Shaping a nanobody against ribosomal protein eL20

A phenylalanine sits in a helix near the C-terminus of eL20, a large ribosomal subunit protein from Nanoarchaeota. That helix, a second helix and a nearby strand made up the site for this nanobody.

The target sequence: MEVKIYRVTGRINKVKIVHASKRKEGVITKRKIIYNFSKEVLGLNEKEVKERILSLFGSVYKVKRNNISIQEIKEIKNEDVTDQKLRKFLEMLKNGQL

The starting nanobody: QVQLQESGGGSVQAGGSLTLSCAASGYGYIILAMGWFRQAPGKENEGVAAIISSSGRTTYADSVKGRFTISRDNAKDTVYLRMNSLKPEDTAIYYCASLAVNRPSGELSAYWGQGTQVTVSS

This is the structural model for those sequences.
Amino acid sequence: MEVKIYRVTGRINKVKIVHASKRKEGVITKRKIIYNFSKEVLGLNEKEVKERILSLFGSVYKVKRNNISIQEIKEIKNEDVTDQKLRKFLEMLKNGQL
Amino acid sequence: QVQLQESGGGSVQAGGSLTLSCAASGYGYIILAMGWFRQAPGKENEGVAAIISSSGRTTYADSVKGRFTISRDNAKDTVYLRMNSLKPEDTAIYYCASLAVNRPSGELSAYWGQGTQVTVSS
């Protein structure tokens, strides 16, 4: 099986506990903070990539899967990689022969 | 983040040899490949050689094939570039680079060192 580069875009809804003002002791207020993400990741296929991203964000950002919204998973070519340093390295390896 | 430290650069006469080394350090990453790039005055940065950590497969720029050899220390995240039959056109700043996966995020990234000068005089 050949490993491929995928661009994964989406959003993370993170609930942040915001303490009440000092005038109201003990009141807990929750806020949703939305983080947009775009990651270039290695994977075998879209299904494998999706599961890995969901698992990883759960463990790293401590976000339940229903708060992670995947907008797009797209296989991309080396020239589509936006980071110049990463693109140059991938081109030296001749298109992801990892 | 992955930090890369190059060593072994210097000045040699044409026809001579040098060996560069690069040690990778950092937490939370899996190193997939390591390699070397070079930047000569007035020229674009170019890839020189790379080695894939899992397979040991190597790749080389056409300009260095047969003269340069990349190798890896299996016990460490350290790579070497053995440069033989050096020519004045090999004069450049040589940068170690790594291709790594950030374990917390799954993101694929490339990291580069600060560079080491290689000067080949005629």

All structures and binding outcomes here were computed, and none was measured. Numbering is sequential along each chain, not by an antibody scheme. Mutations are always in the binder, and each round built on the best design so far, called the reference.

At the start, binder residues A33, F37, A97 and L99 surrounded that phenylalanine, target F89, while CDR3 ran alongside the target's strand.

The first round was L32→Y + E107→R. In CDR1, L32 grazed target L42 and L98, while E107 in CDR3 formed a salt bridge with target K39. The computed verdict on binding was unfavorable, and no reliable pose emerged. Arginine facing lysine could be repulsive, though the tyrosine may share the blame.

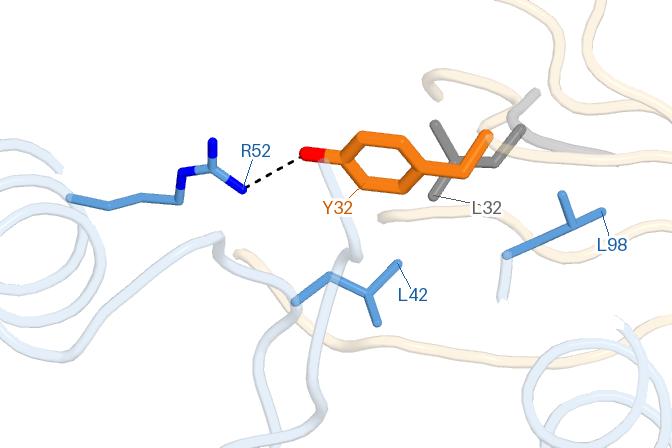
L32→Y near target L42, R52 and L98, with the old side chain gray, the new one orange and target residues blue. Each close-up shows one of several predicted models, with close polar atoms joined by dashes; the description keeps to bonds found in a majority of the models.

Next came G35→D + R103→Y. G35 in CDR1 lay just within reach of target F89, and R103 in CDR3 brushed target L56. The pair seemed to hurt predicted binding badly, leaving the docking uncertain. Burying a charge beside F89 could be costly, but neither mutation was tested alone.

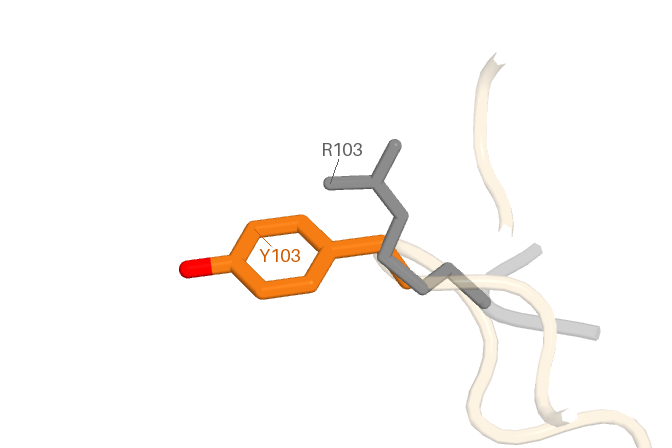
R103→Y overlaid on the reference pose, with no target residue close enough to draw.

S109→G removed a CDR3 side chain that made only glancing contact with target L86. With it, affinity was expected to hold about steady. Glycine stayed marginally near L86, suggesting that the serine contributed little. Elsewhere, binder T59 slipped off target M92, and the reference was kept.

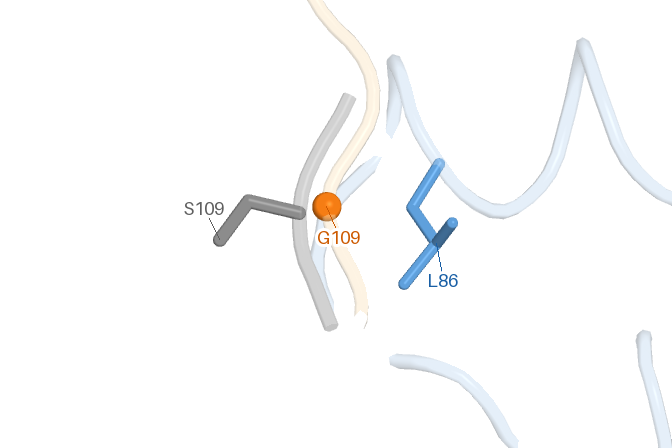
S109→G beside target L86.

E107→H + L108→I changed both the salt bridge partner of target K39 and a leucine that rested on target L42 and L86, its backbone hydrogen-bonded to that of target E40. Affinity was estimated to be lower than the reference's, with no dependable pose. Losing the charge or branching the side chain next to the backbone might each disturb this stretch.

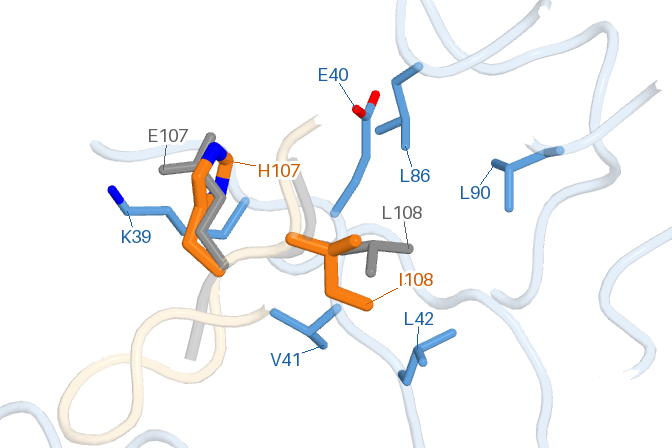
E107→H + L108→I overlaid on the reference pose, near target K39, E40, L42 and L86.

S98→R lengthened a CDR3 residue at the fringe of target F89. The model indicated little difference in binding. Arginine remained just as peripheral, while binder W112 gained contact with target K88 and T59 lost M92. The serine stayed.

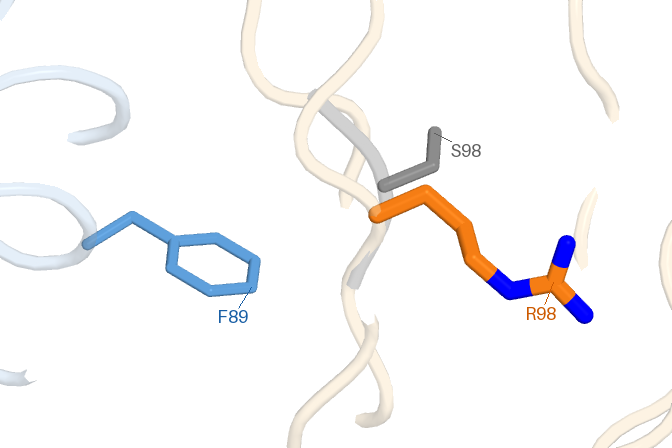
S98→R beside target F89.

T59→A trimmed the CDR2 threonine lying against target M92. The prediction for binding came back unfavorable, and the binder could not be placed with confidence. Earlier rounds had shed that contact harmlessly, so its loss alone does not explain the result.

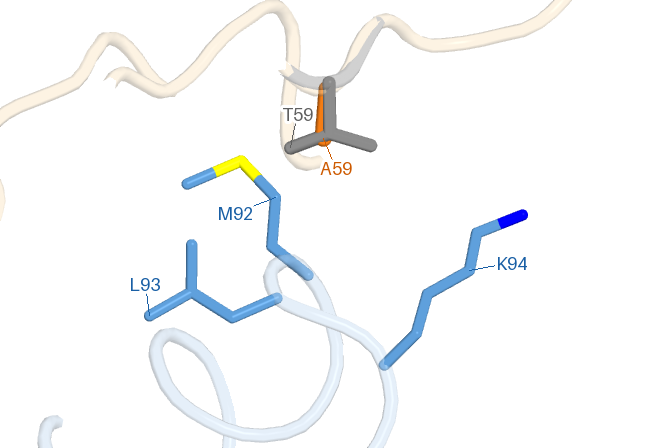
T59→A overlaid on the reference pose, near target M92, L93 and K94.

L108→T altered just the leucine nestled against target L42 and L86. In the model it appeared to damage binding severely, and no convincing complex formed. Threonine and the earlier isoleucine both branch near the backbone, so this spot may need leucine's shape as well as its greasiness.

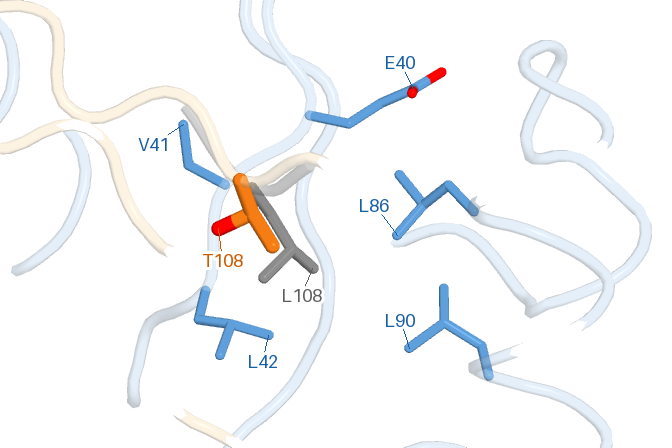
L108→T overlaid on the reference pose, near target E40, L42 and L86.

G106→Y + A110→L enlarged two CDR3 residues. G106 skimmed target V41, R52 and L56, and A110 sat against target K85 and L86. Predicted affinity rose sharply, and this became the reference. Y106 lay against R52 and made a backbone-to-backbone hydrogen bond with target L42, while L110 kept the alanine's partners and reached F89. Elsewhere, binder L32 settled onto target L98, and T59 shifted to touch target L93 and hydrogen-bond with the M92 backbone. Both mutations plausibly filled empty space, but the credit cannot be divided.

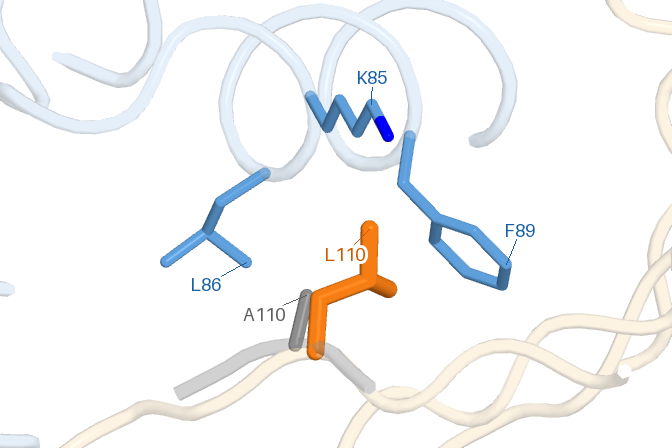
A110→L among target K85, L86 and F89.

Y106→K replaced the ring resting on target R52. Estimated affinity was far below that of the reference, with no trustworthy pose. A positive charge so close to arginine was probably unwelcome.

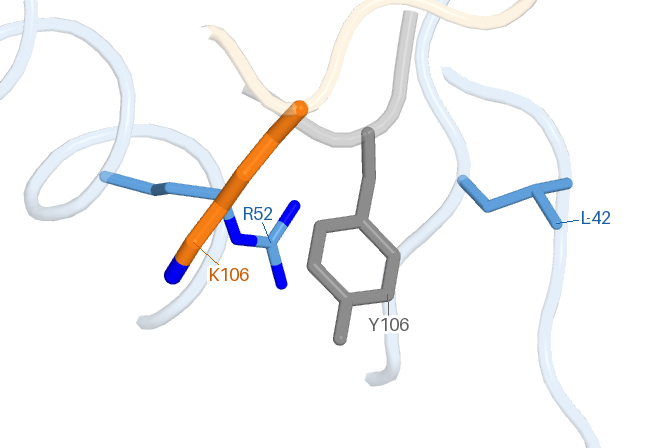
Y106→K overlaid on the reference pose, near target L42 and R52.

L32→K changed the CDR1 leucine now touching target L98. Binding was predicted to be tighter, and the mutation was carried forward. K32 contacted both L42 and L98, perhaps laying its long carbon chain across them with its charge in solvent. Binder R57 also gained a hydrogen bond to the backbone of target L93, and binder L99 and P104 picked up target L86 and V60, respectively, though W112 left target K85.

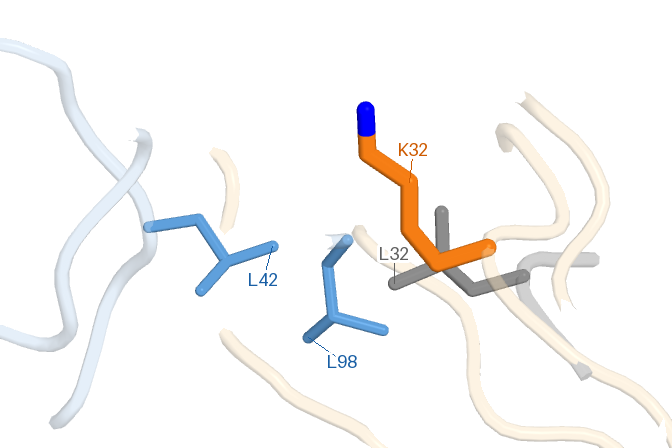
L32→K beside target L42 and L98.

A50→I added bulk to a CDR2 alanine in contact with target M92. The computed call on binding was strongly unfavorable. Isoleucine touched F89, M92 and L93, but binder A33, R57 and T59 all lost their hold on L93. The larger side chain probably wedged the helix out of its snug fit.

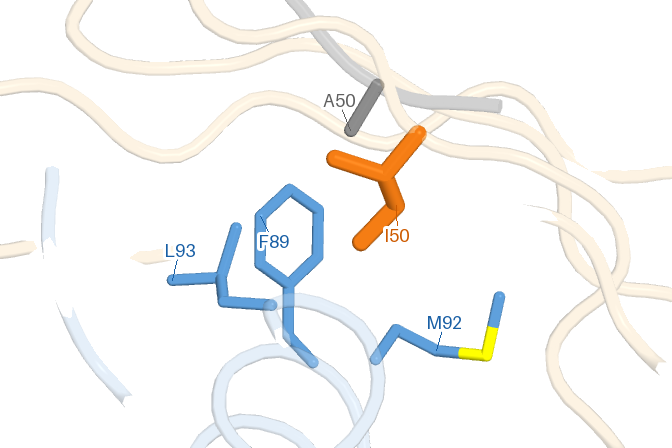
A50→I against target F89, M92 and L93.

G35→Q put a side chain on the glycine at the edge of target F89. It looked very harmful to predicted binding. Glutamine met F89 and M92 and hydrogen-bonded to the F89 backbone, yet binder F37 lost M92, and R57 and T59 lost L93. The new contacts seemed to come at their neighbors' expense.

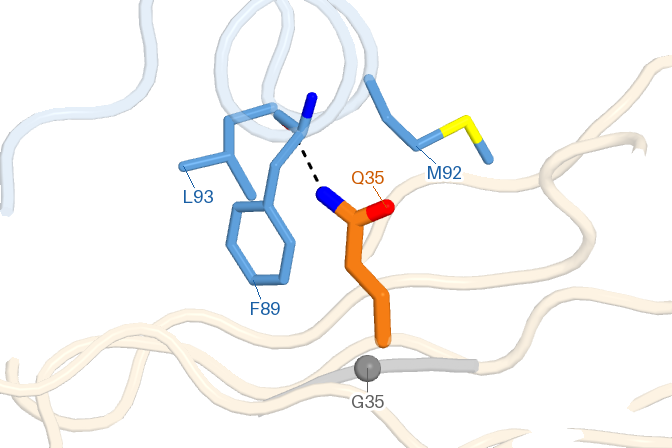
G35→Q near target F89, M92 and L93.

G35→F + R57→Y changed that same glycine and the CDR2 arginine bonded to the backbone of target L93. Affinity was expected to fall steeply, and the pose was unresolved. Losing the arginine may have mattered, but acidic, polar and aromatic replacements at 35 had now all appeared in much poorer designs, suggesting a lack of room.

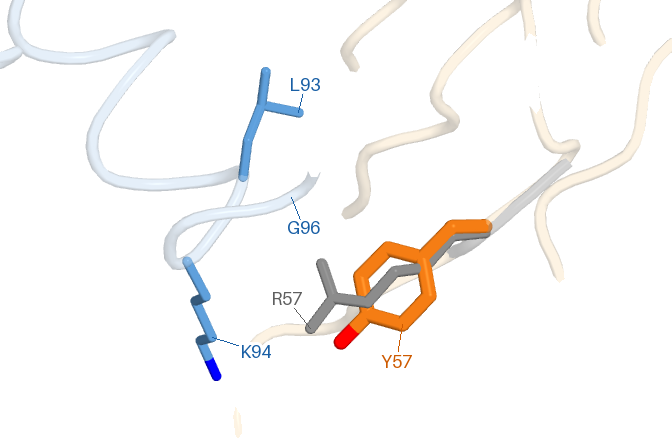
R57→Y overlaid on the reference pose, near target L93, K94 and G96.

E107→H returned on its own, replacing the glutamate paired with target K39. The affinity estimate was much lower than the reference's, without a credible docking. Neither histidine nor the earlier arginine supplies a negative charge, which points to the salt bridge as an anchor.

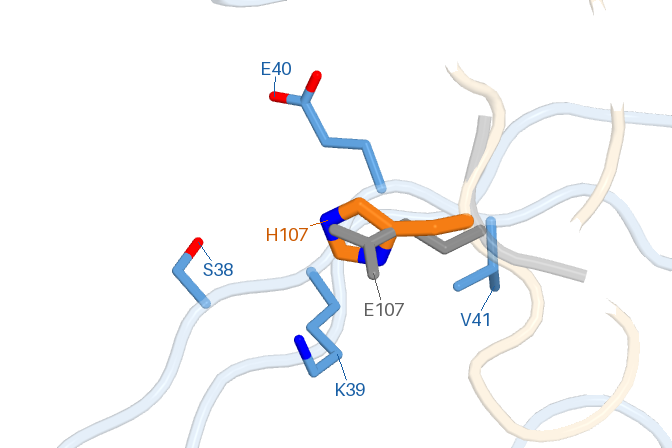
E107→H overlaid on the reference pose, near target S38, K39, E40 and V41.

S105→T + Y106→F added a methyl group to the serine touching target L56 and removed the hydroxyl from the tyrosine on target R52. Modelled binding was weaker. T105 kept L56 and gained a backbone hydrogen bond with R52, while F106 held the tyrosine's contacts and also leaned on L42. Binder P104 lost target V60, a possible cost, but the cause remained unclear.

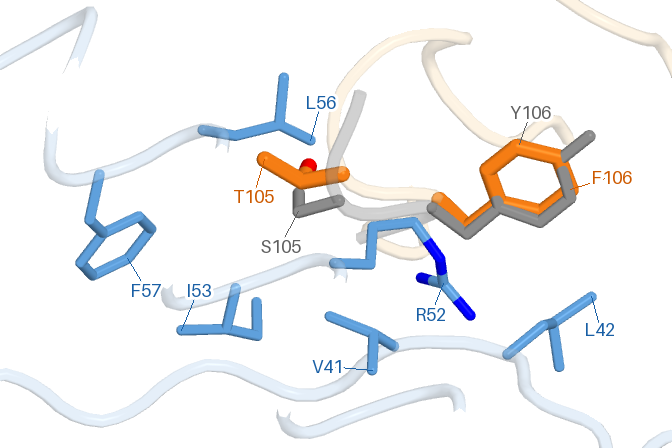
S105→T + Y106→F among target L42, R52, I53 and L56.

Y106→L swapped the ring on target R52 for an aliphatic side chain. Its computed effect on binding was unfavorable. Leucine preserved the R52 contact and the backbone bond to L42, but binder P104 and S105 came away from target V60 and L56, with S105 hydrogen-bonding to R52 instead. Tyrosine may position this loop better than the alternatives tried.

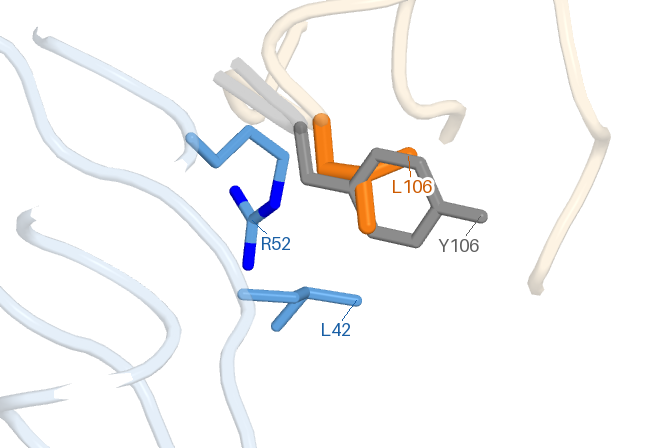
Y106→L beside target L42 and R52.

N102→Y changed a CDR3 asparagine that had no consistent contact with the target. It seemed to help predicted binding and was kept. The tyrosine reached target L56, probably covering more of that hydrophobic helix face without displacing other contacts.

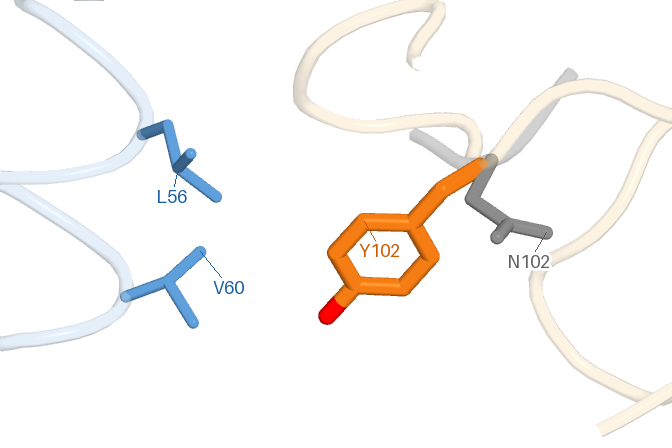
N102→Y near target L56 and V60.

The best design overall carried L32→K + N102→Y + G106→Y + A110→L. It had a confidently modelled interface and was predicted to bind far better than the starting nanobody.

Its sequence: QVQLQESGGGSVQAGGSLTLSCAASGYGYIIKAMGWFRQAPGKENEGVAAIISSSGRTTYADSVKGRFTISRDNAKDTVYLRMNSLKPEDTAIYYCASLAVYRPSYELSLYWGQGTQVTVSS

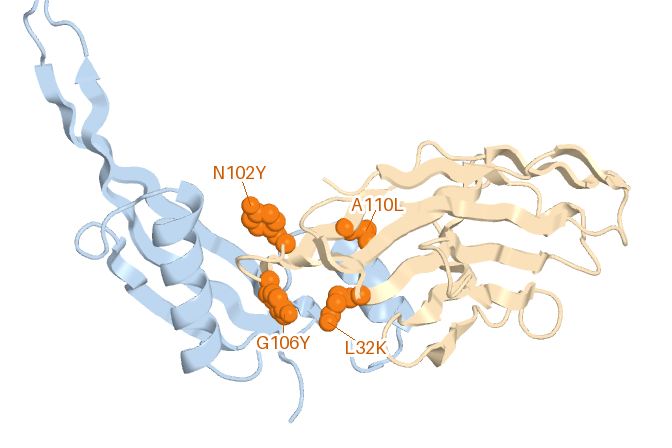
The final complex, with the target pale blue, the binder pale orange and the side chains changed from the start shown as orange spheres.

For this target, the predictions favor a close hydrophobic cradle around F89, M92 and L93. Binder F37 and L99 supply bulk, glycine at 35 and alanine at 50 leave room, and R57 and T59 hydrogen-bond to the target backbone. Along the strand, they favor glutamate at 107 facing target K39, leucine at 108 against target L42 and L86, and backbone pairing from 106 and 108. Tyrosine at 106 on target R52 together with leucine at 110 near F89 gave the large predicted gain, with further help from lysine at 32 across target L42 and L98 and tyrosine at 102 on target L56. The predictions argue against enlarging 35 or 50 even when that adds contacts, trimming T59, branching 108 near the backbone, removing the negative charge at 107, or placing a positive one at 106.